# Designing a nanobody against a Nitrospirota response regulatory domain-containing protein

The target is a response regulatory domain-containing protein from Nitrospirota.

Target sequence: MAEKILVVDDELLILSVIEKALSKEGYKIIKARNMEEFIISLRQAPFNMLITDVYMDWNTADGIISEVKEVSPSIKVLCMSGSADKSKKYPFIEKPFKISDLRKKVRDILDELS

Starting nanobody (VHH), numbered sequentially along the chain: QVQLQESGGGLVQAGGSLRLSCAASGNISGIRWMGWYRQAPGKEREFVASINSKGITNYADSVKGRFTISRDNAKNTVYLQMNSLKPEDTAVYYCAVLKSLGLDRRLPSLYWGQGTQVTVSS

Structure prediction before any mutation:
Amino acid sequence: MAEKILVVDDELLILSVIEKALSKEGYKIIKARNMEEFIISLRQAPFNMLITDVYMDWNTADGIISEVKEVSPSIKVLCMSGSADKSKKYPFIEKPFKISDLRKKVRDILDELS
Amino acid sequence: QVQLQESGGGLVQAGGSLRLSCAASGNISGIRWMGWYRQAPGKEREFVASINSKGITNYADSVKGRFTISRDNAKNTVYLQMNSLKPEDTAVYYCAVLKSLGLDRRLPSLYWGQGTQVTVSS
């Protein structure tokens, strides 16, 4: 079965870039750019991974992670940051990022023993 | 299905305080969190604060340390204590509730209140 990744970011271009990059690697990508899309996306649980922006006007990363854990308790998380000074609780990738770095980070996280 | 009644908005000088209330009634089963959003003129609605059914709170960075969210479970009411108010806090504040339908946690719905105006003058 293809690994399923939920990607949350309020920037449509970022979502499109991530979807194209990761779909070529065989992942199934579910995108959400606002609260309504996020709620709808939960219907497609369970997920193997959540990739979420740290800053969004419609929610926080902690809020998004908490809701996804309700439907995927063992979810692996990757945060996206425009600043390197955010919390170190979860793995992160700094924007702007190279597609090759994104692909490697995603595979490394998914391959980690929980 | 769930009804939300907001109160507590108003006009206040910078540095002042207000306390918002939102009472939930009707079908209140399955509430995952209650919280507050706000919308200033010409801007998108933005997250302010939330509290889940276990009492865990979450705050936007812009309000941390100034706003406190709390919940009275007996009244199904959420409160937002807003201290050290600034002109940039001026907005319509909306109560929001995320609740599940039945037992399927993949089927939550978001419900909104009517909004209450908060105006902070300098």
């Amino acid at each position: 079965m293809a690994e399923k990744i939920l990607v949350v970011d309020d920037e449509l271009l970022i979502l499109s870039v991530i979807e194209k990059a990761l779909s070529k690697e065989g992942y199934k990508i579910i995108k959400a750019r606002n609260m309504e899309e996020f709620i709808i996306s939960l219907r497609q649980a369970p997920f193997n991974m959540l990739i979420t922006d740290v800053y969004m006007d419609w929610n926080t990363a902690d809020g998004i992670i908490s809701e996804v854990k309700e439907v995927s308790p063992s979810i692996k998380v990757l945060c996206m940051s425009g600043s390197a000074d955010k919390s170190k609780k979860y793995p992160f990738i700094e924007k702007p990022f190279k597609i090759s770095d994104l692909r490697k980070k995603v595979r490394d996280i998914l391959d980690e023993l929980s | 299905q769930v009804q939300l009644q907001e109160s507590g908005g108003g006009l206040v000088q910078a540095g002042g305080s207000l306390r918002l209330s939102c009472a939930a009634s009707g079908n209140i089963s399955g509430i995952r969190w209650m919280g507050w959003y706000r919308q200033a003129p010409g801007k998108e609605r933005e997250f302010v604060a939330s509290i889940n059914s276990k009492g865990i709170t979450n705050y936007a960075d812009s309000v941390k340390g100034r706003f406190t969210i709390s919940r009275d479970n007996a009244k199904n009411t959420v409160y937002l204590q807003m201290n050290s108010l600034k002109p940039e806090d001026t907005a319509v504040y909306y109560c929001a509730v995320l609740k599940s339908l039945g037992l399927d946690r993949r089927l939550p719905s978001l419900y909104w209140g009517q909004g209450t105006q908060v105006t902070v003058s300098s």

All structures and binding outcomes here come from computation, and none has been measured.

## Contacts with target Ile39 and Thr60

The L98N variant should bind the target far less tightly than the parent sequence, meaning the best design so far, here the starting one. Binder Leu98, in CDR3, rests against target Ile39 and Glu67, both in helices. With asparagine there, no reliable complex emerges. The two side chains are similar in size, so the likely problem is placing a polar amide against greasy Ile39.

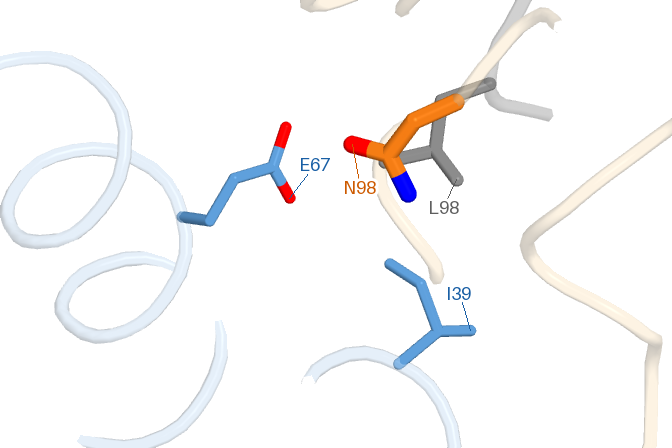
The L98N mutation beside target Ile39 and Glu67, with the old side chain gray, the new one orange and target residues blue. In every panel, a dashed line is a polar contact in that particular model; the text counts only contacts that most of the models share.

For G30S together with N58D, predicted binding is weakened relative to the parent sequence. Binder Gly30, in CDR1, has no steady contact, while Asn58, in CDR2, lies against target Thr60 and hydrogen bonds to it. The variant has no dependable placement. Aspartate brings negative charge near target Asp62, which may be unfavorable, but the serine could also contribute.

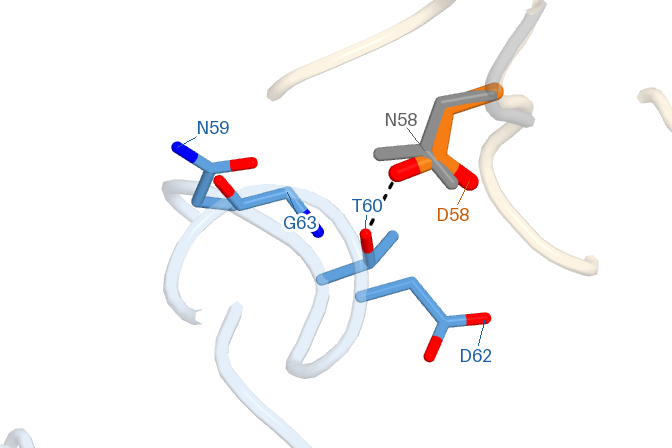
The N58D mutation with target Asn59, Thr60, Asp62 and Gly63.

The predicted affinity conferred by N58V falls far below that of the parent sequence. The binding mode becomes uncertain, and this time position 58 alone is responsible. Valine's side chain cannot hydrogen bond to target Thr60, which suggests that this loop of the target prefers a polar partner.

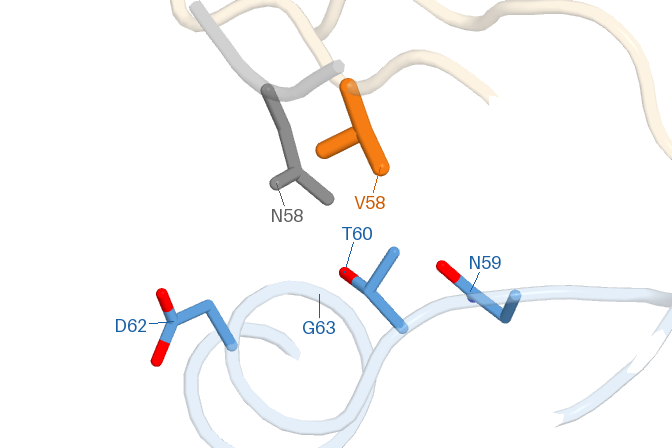
The N58V mutation near target Asn59, Thr60 and Asp62.

## Around target Leu42, Ala45 and Val71

The R106V variant should bind much less tightly than the parent sequence. Binder Arg106, in CDR3, lies across target Leu42, Ala45 and Val71 and hydrogen bonds to the Ala45 backbone. The valine variant cannot be placed with confidence. Although valine is hydrophobic, it probably lacks the reach to cover this patch, and it cannot donate that bond.

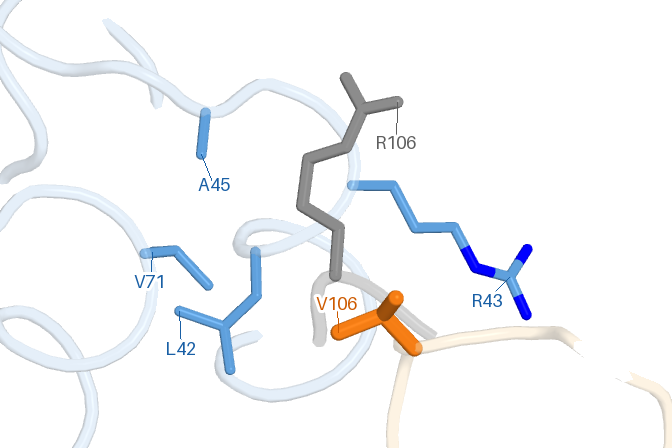
The R106V mutation superimposed on the parent's pose, with target Leu42, Arg43, Ala45 and Val71.

With P108E, the computed binding is greatly weakened relative to the parent sequence. Binder Pro108, in CDR3, only grazes target Ile39 and Leu42, yet replacing it leaves no convincing complex. Proline may hold the loop in shape, and glutamate would also put a charge beside nonpolar side chains.

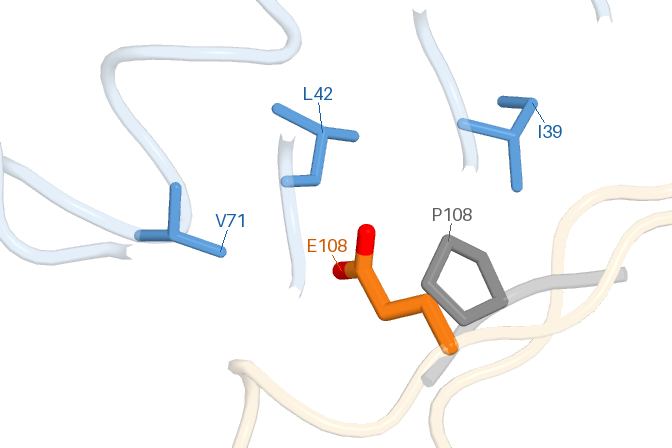
The P108E mutation with target Ile39, Leu42 and Val71.

The modelled affinity conferred by W33H and R106W trails that of the parent sequence by a wide margin. Binder Trp33, in CDR1, covers target Met35 and Glu67 and hydrogen bonds to the glutamate. Histidine offers less nonpolar surface, while tryptophan puts a bulky, rigid ring in place of flexible Arg106. The pose is unresolved, and either mutation could be the cause.

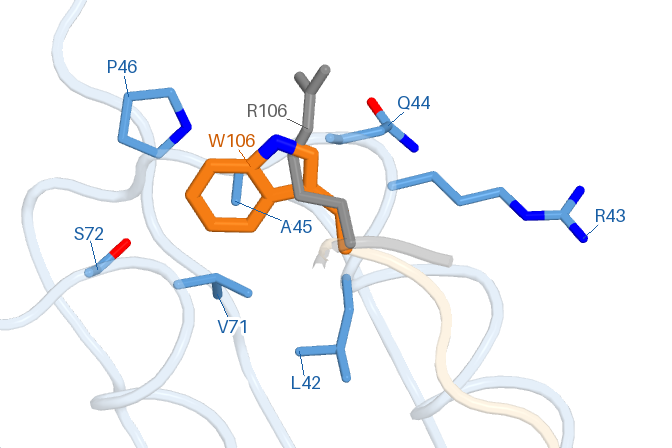
The R106W mutation overlaid on the parent's pose, near target Leu42, Arg43, Ala45 and Val71.

## The acidic helix face at Glu67 and Glu70

The variant carrying R32N and L110I should bind far less tightly than the parent sequence. Binder Arg32, in CDR1, forms a salt bridge with target Glu67 and leans on Glu70, while Leu110, in CDR3, meets Ile39. No trustworthy arrangement is found for the variant. Losing the positive charge is a plausible cause, though isoleucine's different branching may matter too.

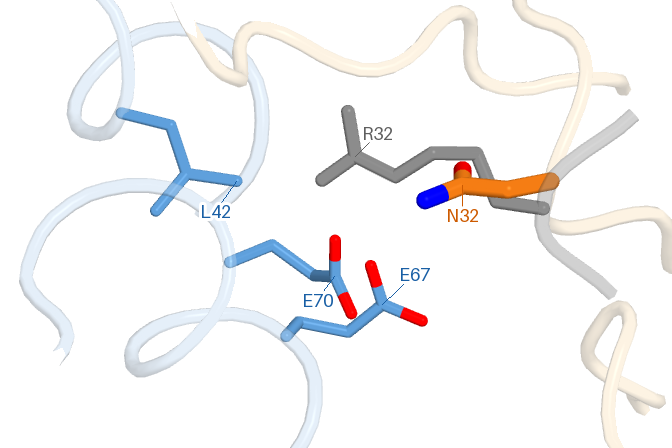
The R32N mutation with target Leu42, Glu67 and Glu70.

For R105N with L110V, the prediction is weaker binding than the parent sequence. Binder Arg105, in CDR3, forms a salt bridge with target Glu70 that neutral asparagine cannot make, and valine shortens the side chain facing Ile39. The complex is again poorly defined, and the two effects cannot be separated.

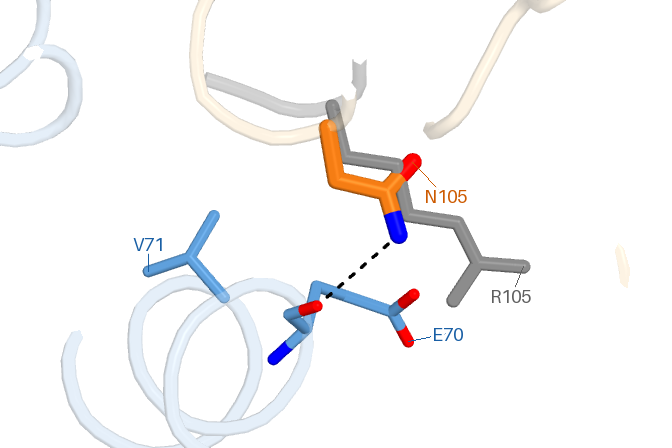
The R105N mutation beside target Glu70 and Val71.

The predicted affinity conferred by R105K exceeds that of the parent sequence. Lysine keeps the positive charge and forms the same salt bridge with target Glu70, so the contacts do not explain its advantage. Lys105 becomes part of the parent sequence.

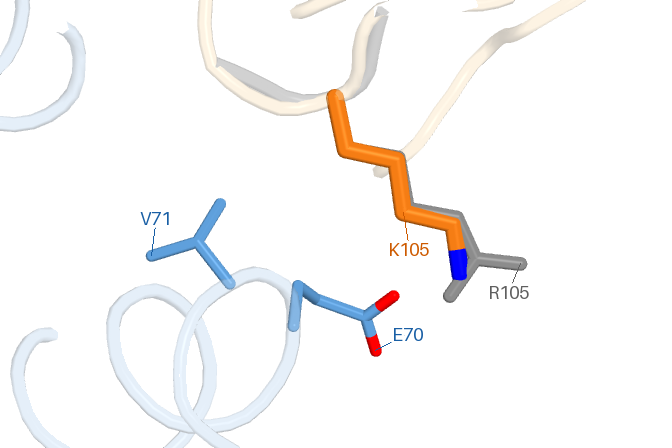
The R105K mutation beside target Glu70 and Val71.

## Binder positions 106, 98 and 33

The R106Y variant should bind far less tightly than the parent sequence, which now carries Lys105. Here binder Arg106 contacts target Ala45 and Val71 and still hydrogen bonds to the Ala45 backbone. Tyrosine yields no credible pose. Its rigid ring may be hard to accommodate with the rest of the loop as it stands.

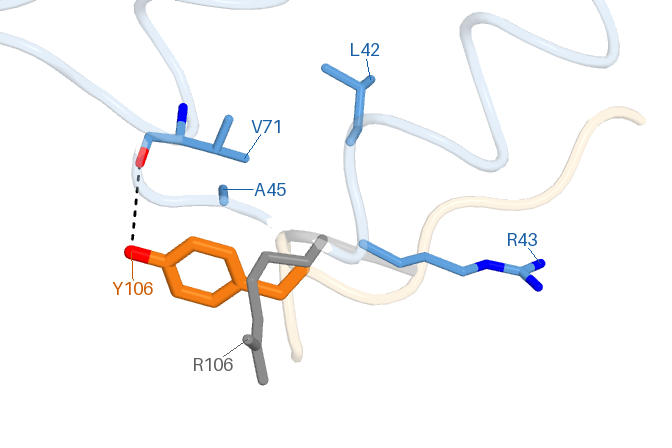
The R106Y mutation with target Leu42, Arg43, Ala45 and Val71.

With R106S, modelled binding is weakened relative to the parent sequence. Serine only brushes target Leu42, Arg43 and Val71, giving up arginine's packing and its bond to Ala45. Elsewhere, binder Arg32 gains a hydrogen bond to the backbone of target Glu67, but Leu110 loses its packing on Ile39. Serine seems to fit while leaving the patch largely uncovered.

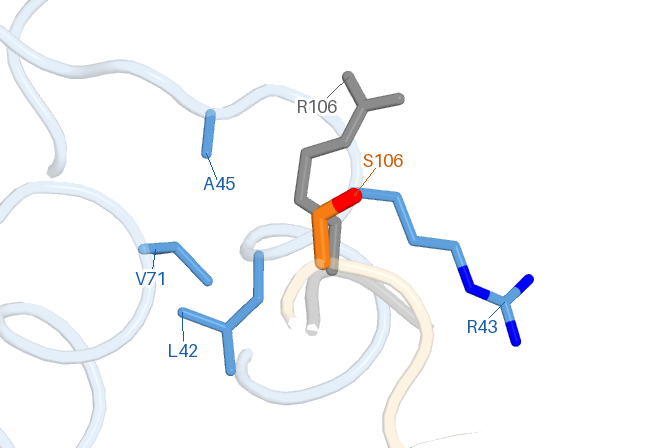
The R106S mutation with target Leu42, Arg43, Ala45 and Val71.

The predicted affinity conferred by L98I and R106S roughly equals that of the parent sequence, which is retained. Ser106 remains marginal, while binder Ile98 meets target Met35 and Ile39 instead of Ile39 and Glu67. Binder Lys54, in CDR2, gains a salt bridge with target Glu70, and Pro108 settles against Ile39. Binder Asn58 shifts its packing from Thr60 to Asp62, and Trp33 loses its hydrogen bond to Glu67. Since R106S alone is predicted to weaken binding, isoleucine appears to make up the deficit.

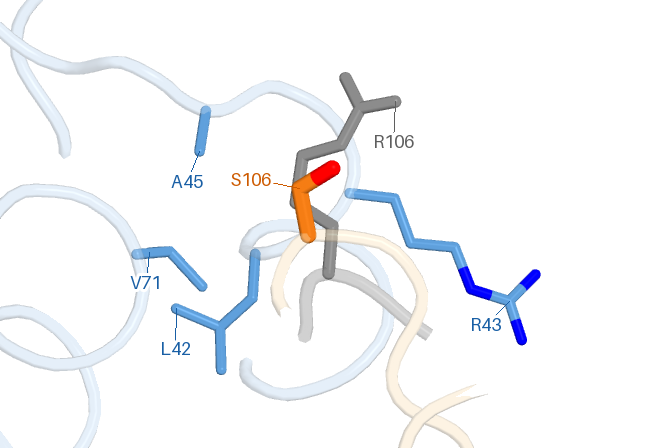
The R106S mutation in the L98I background, near target Leu42, Arg43, Ala45 and Val71.

The variant with L98P and R106P should bind much less tightly than the parent sequence. It has no well-defined pose to show a replacement for the contacts of binder Leu98 with target Ile39 and Glu67, or of Arg106 with Ala45 and Val71. Proline restricts the backbone and removes its amide hydrogen, so either mutation could distort CDR3.

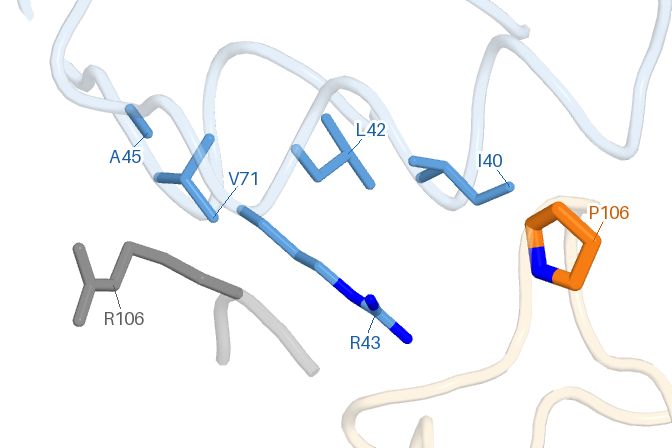
The R106P mutation laid onto the parent's pose, with target Leu42, Arg43, Ala45 and Val71.

For W33K, computed binding is sharply weakened relative to the parent sequence. Lysine might seem a natural partner for target Glu67, but no reliable complex forms in the model. Binder Trp33 packs against both that glutamate and Met35, so nonpolar surface probably matters more here than a complementary charge.

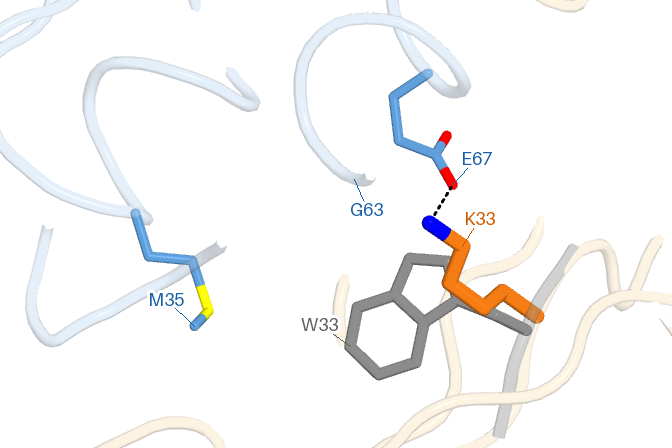
The W33K mutation with target Met35, Gly63 and Glu67.

The predicted affinity conferred by L98V and R106Y surpasses that of the parent sequence, and both are carried forward. Binder Val98 keeps the contact with target Ile39 but not Glu67. Tyr106 lies against Ala45 and Val71 without arginine's backbone bond. Binder Pro108 gains packing on Ile39, and Lys54 forms a salt bridge with Glu70, while Lys105 trades its own bridge for a hydrogen bond to the Glu70 backbone. Binder Trp33 loses its hydrogen bond to Glu67, and Asn58 its packing on Thr60.

R106Y alone is strongly disfavored, so valine at 98 changes what position 106 can accept. Isoleucine similarly offsets Ser106. A hydrophobic side chain branched close to the backbone may let CDR3 sit differently on the target, although valine is never tested with Arg106.

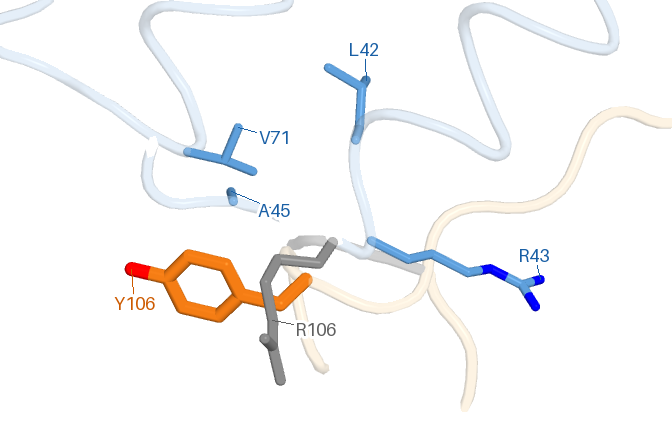
The R106Y mutation in the L98V background, near target Leu42, Arg43, Ala45 and Val71.

## CDR2, CDR1 and the Arg43 flank

The variant with K54M and N58R should bind less tightly than the parent sequence. Binder Met54 makes no steady contact where lysine paired with target Glu70, and Arg58 rests on Gly63 instead of hydrogen bonding to Thr60. Binder Arg32 gains packing on Glu70 and Pro108 on Arg43, while Trp33 exchanges packing on Glu67 for a hydrogen bond. The polar contacts lost from CDR2 may outweigh these gains, but neither mutation is isolated.

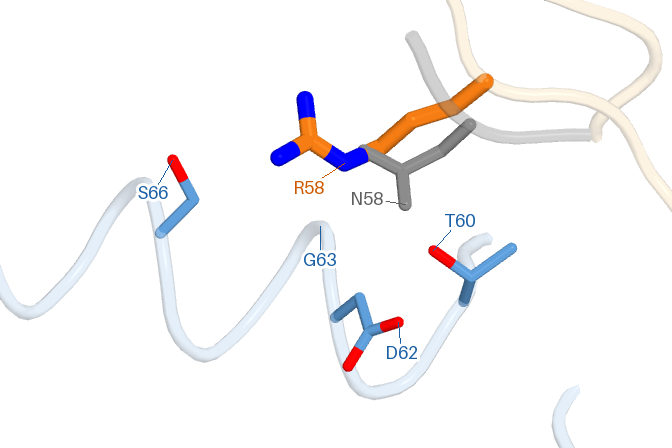
The N58R mutation with target Thr60, Asp62, Gly63 and Ser66.

For W33L with S109A, predicted binding is improved relative to the parent sequence, and both mutations are kept. Binder Leu33 packs against target Glu67 but gives up Met35. In CDR3, Ala109 loses serine's hydrogen bond to target Arg43 and only skims it and Ile39. Binder Asn58 regains its packing on Thr60, while Lys54 loses its salt bridge with Glu70. These contacts do not readily explain the gain, and neither mutation can claim it alone. They do suggest that position 33 can manage without a ring if it stays hydrophobic.

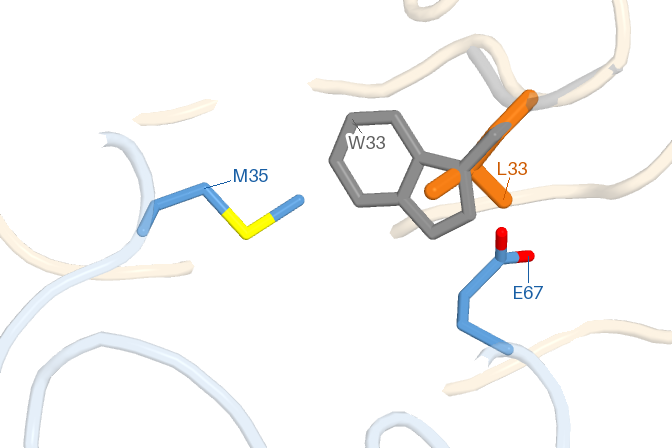
The W33L mutation with target Met35 and Glu67.

The modelled affinity conferred by L107I lags far behind that of the parent sequence. Both leucine and isoleucine at this CDR3 position lie against target Arg43, but neighboring binder Tyr106 loses its contact with Ala45. Branching nearer the backbone may nudge the loop out of place, although the visible change is small for so large a drop.

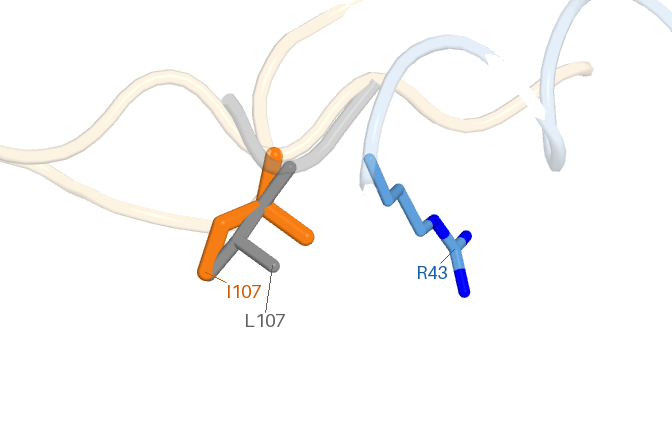
The L107I mutation beside target Arg43.

## What the target wants from a binder

The best design overall carries W33L, L98V, R105K, R106Y and S109A. It is predicted to bind far better than the starting nanobody, and its modelled interface is moderately confident.

Final sequence: QVQLQESGGGLVQAGGSLRLSCAASGNISGIRLMGWYRQAPGKEREFVASINSKGITNYADSVKGRFTISRDNAKNTVYLQMNSLKPEDTAVYYCAVVKSLGLDKYLPALYWGQGTQVTVSS

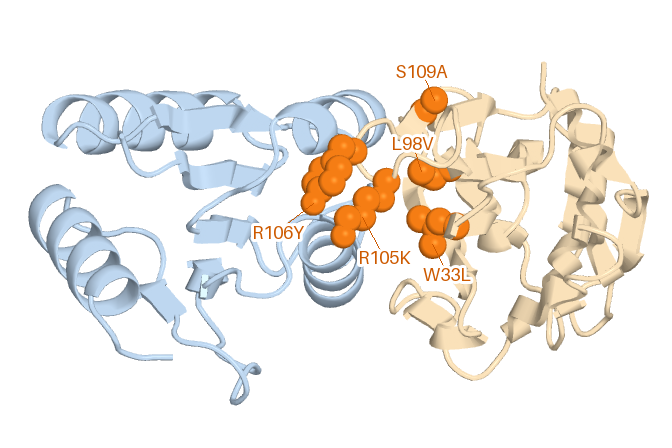
The final complex, with the target pale blue, the binder pale orange and side chains that differ from the start as orange spheres.

The predictions favor a hydrophobic CDR3 surface centered on target Ile39. Binder Val98 meets it directly, Pro108 spans Ile39, Leu42 and Arg43, and Leu110 covers Met35, Glu36 and Ile39. Binder Leu107 lies along Arg43, to which the Pro108 backbone also hydrogen bonds. Position 106 favors a side chain long enough to cover Ala45 and Val71, chosen together with position 98: arginine works with leucine, and tyrosine with valine.

At target Glu67, the favored arrangement is a salt bridge from binder Arg32 beside an uncharged, hydrophobic residue at 33. Lysine is preferred to arginine at binder position 105, although its salt bridge does not persist in the final model.

The target loop from Asp57 to Thr60 favors a neutral, polar residue at binder position 58, where asparagine hydrogen bonds to Asn59 and Thr60. Binder framework residues Tyr37 and Phe47, which are never varied, pack against target Trp58 and hydrogen bond to that loop's backbone.

The predictions argue against asparagine at binder position 98, lysine at 33, valine at 58, glutamate at 108, isoleucine at 107 and paired prolines at 98 and 106. With Leu98 in place, they also disfavor valine, serine or tyrosine at 106.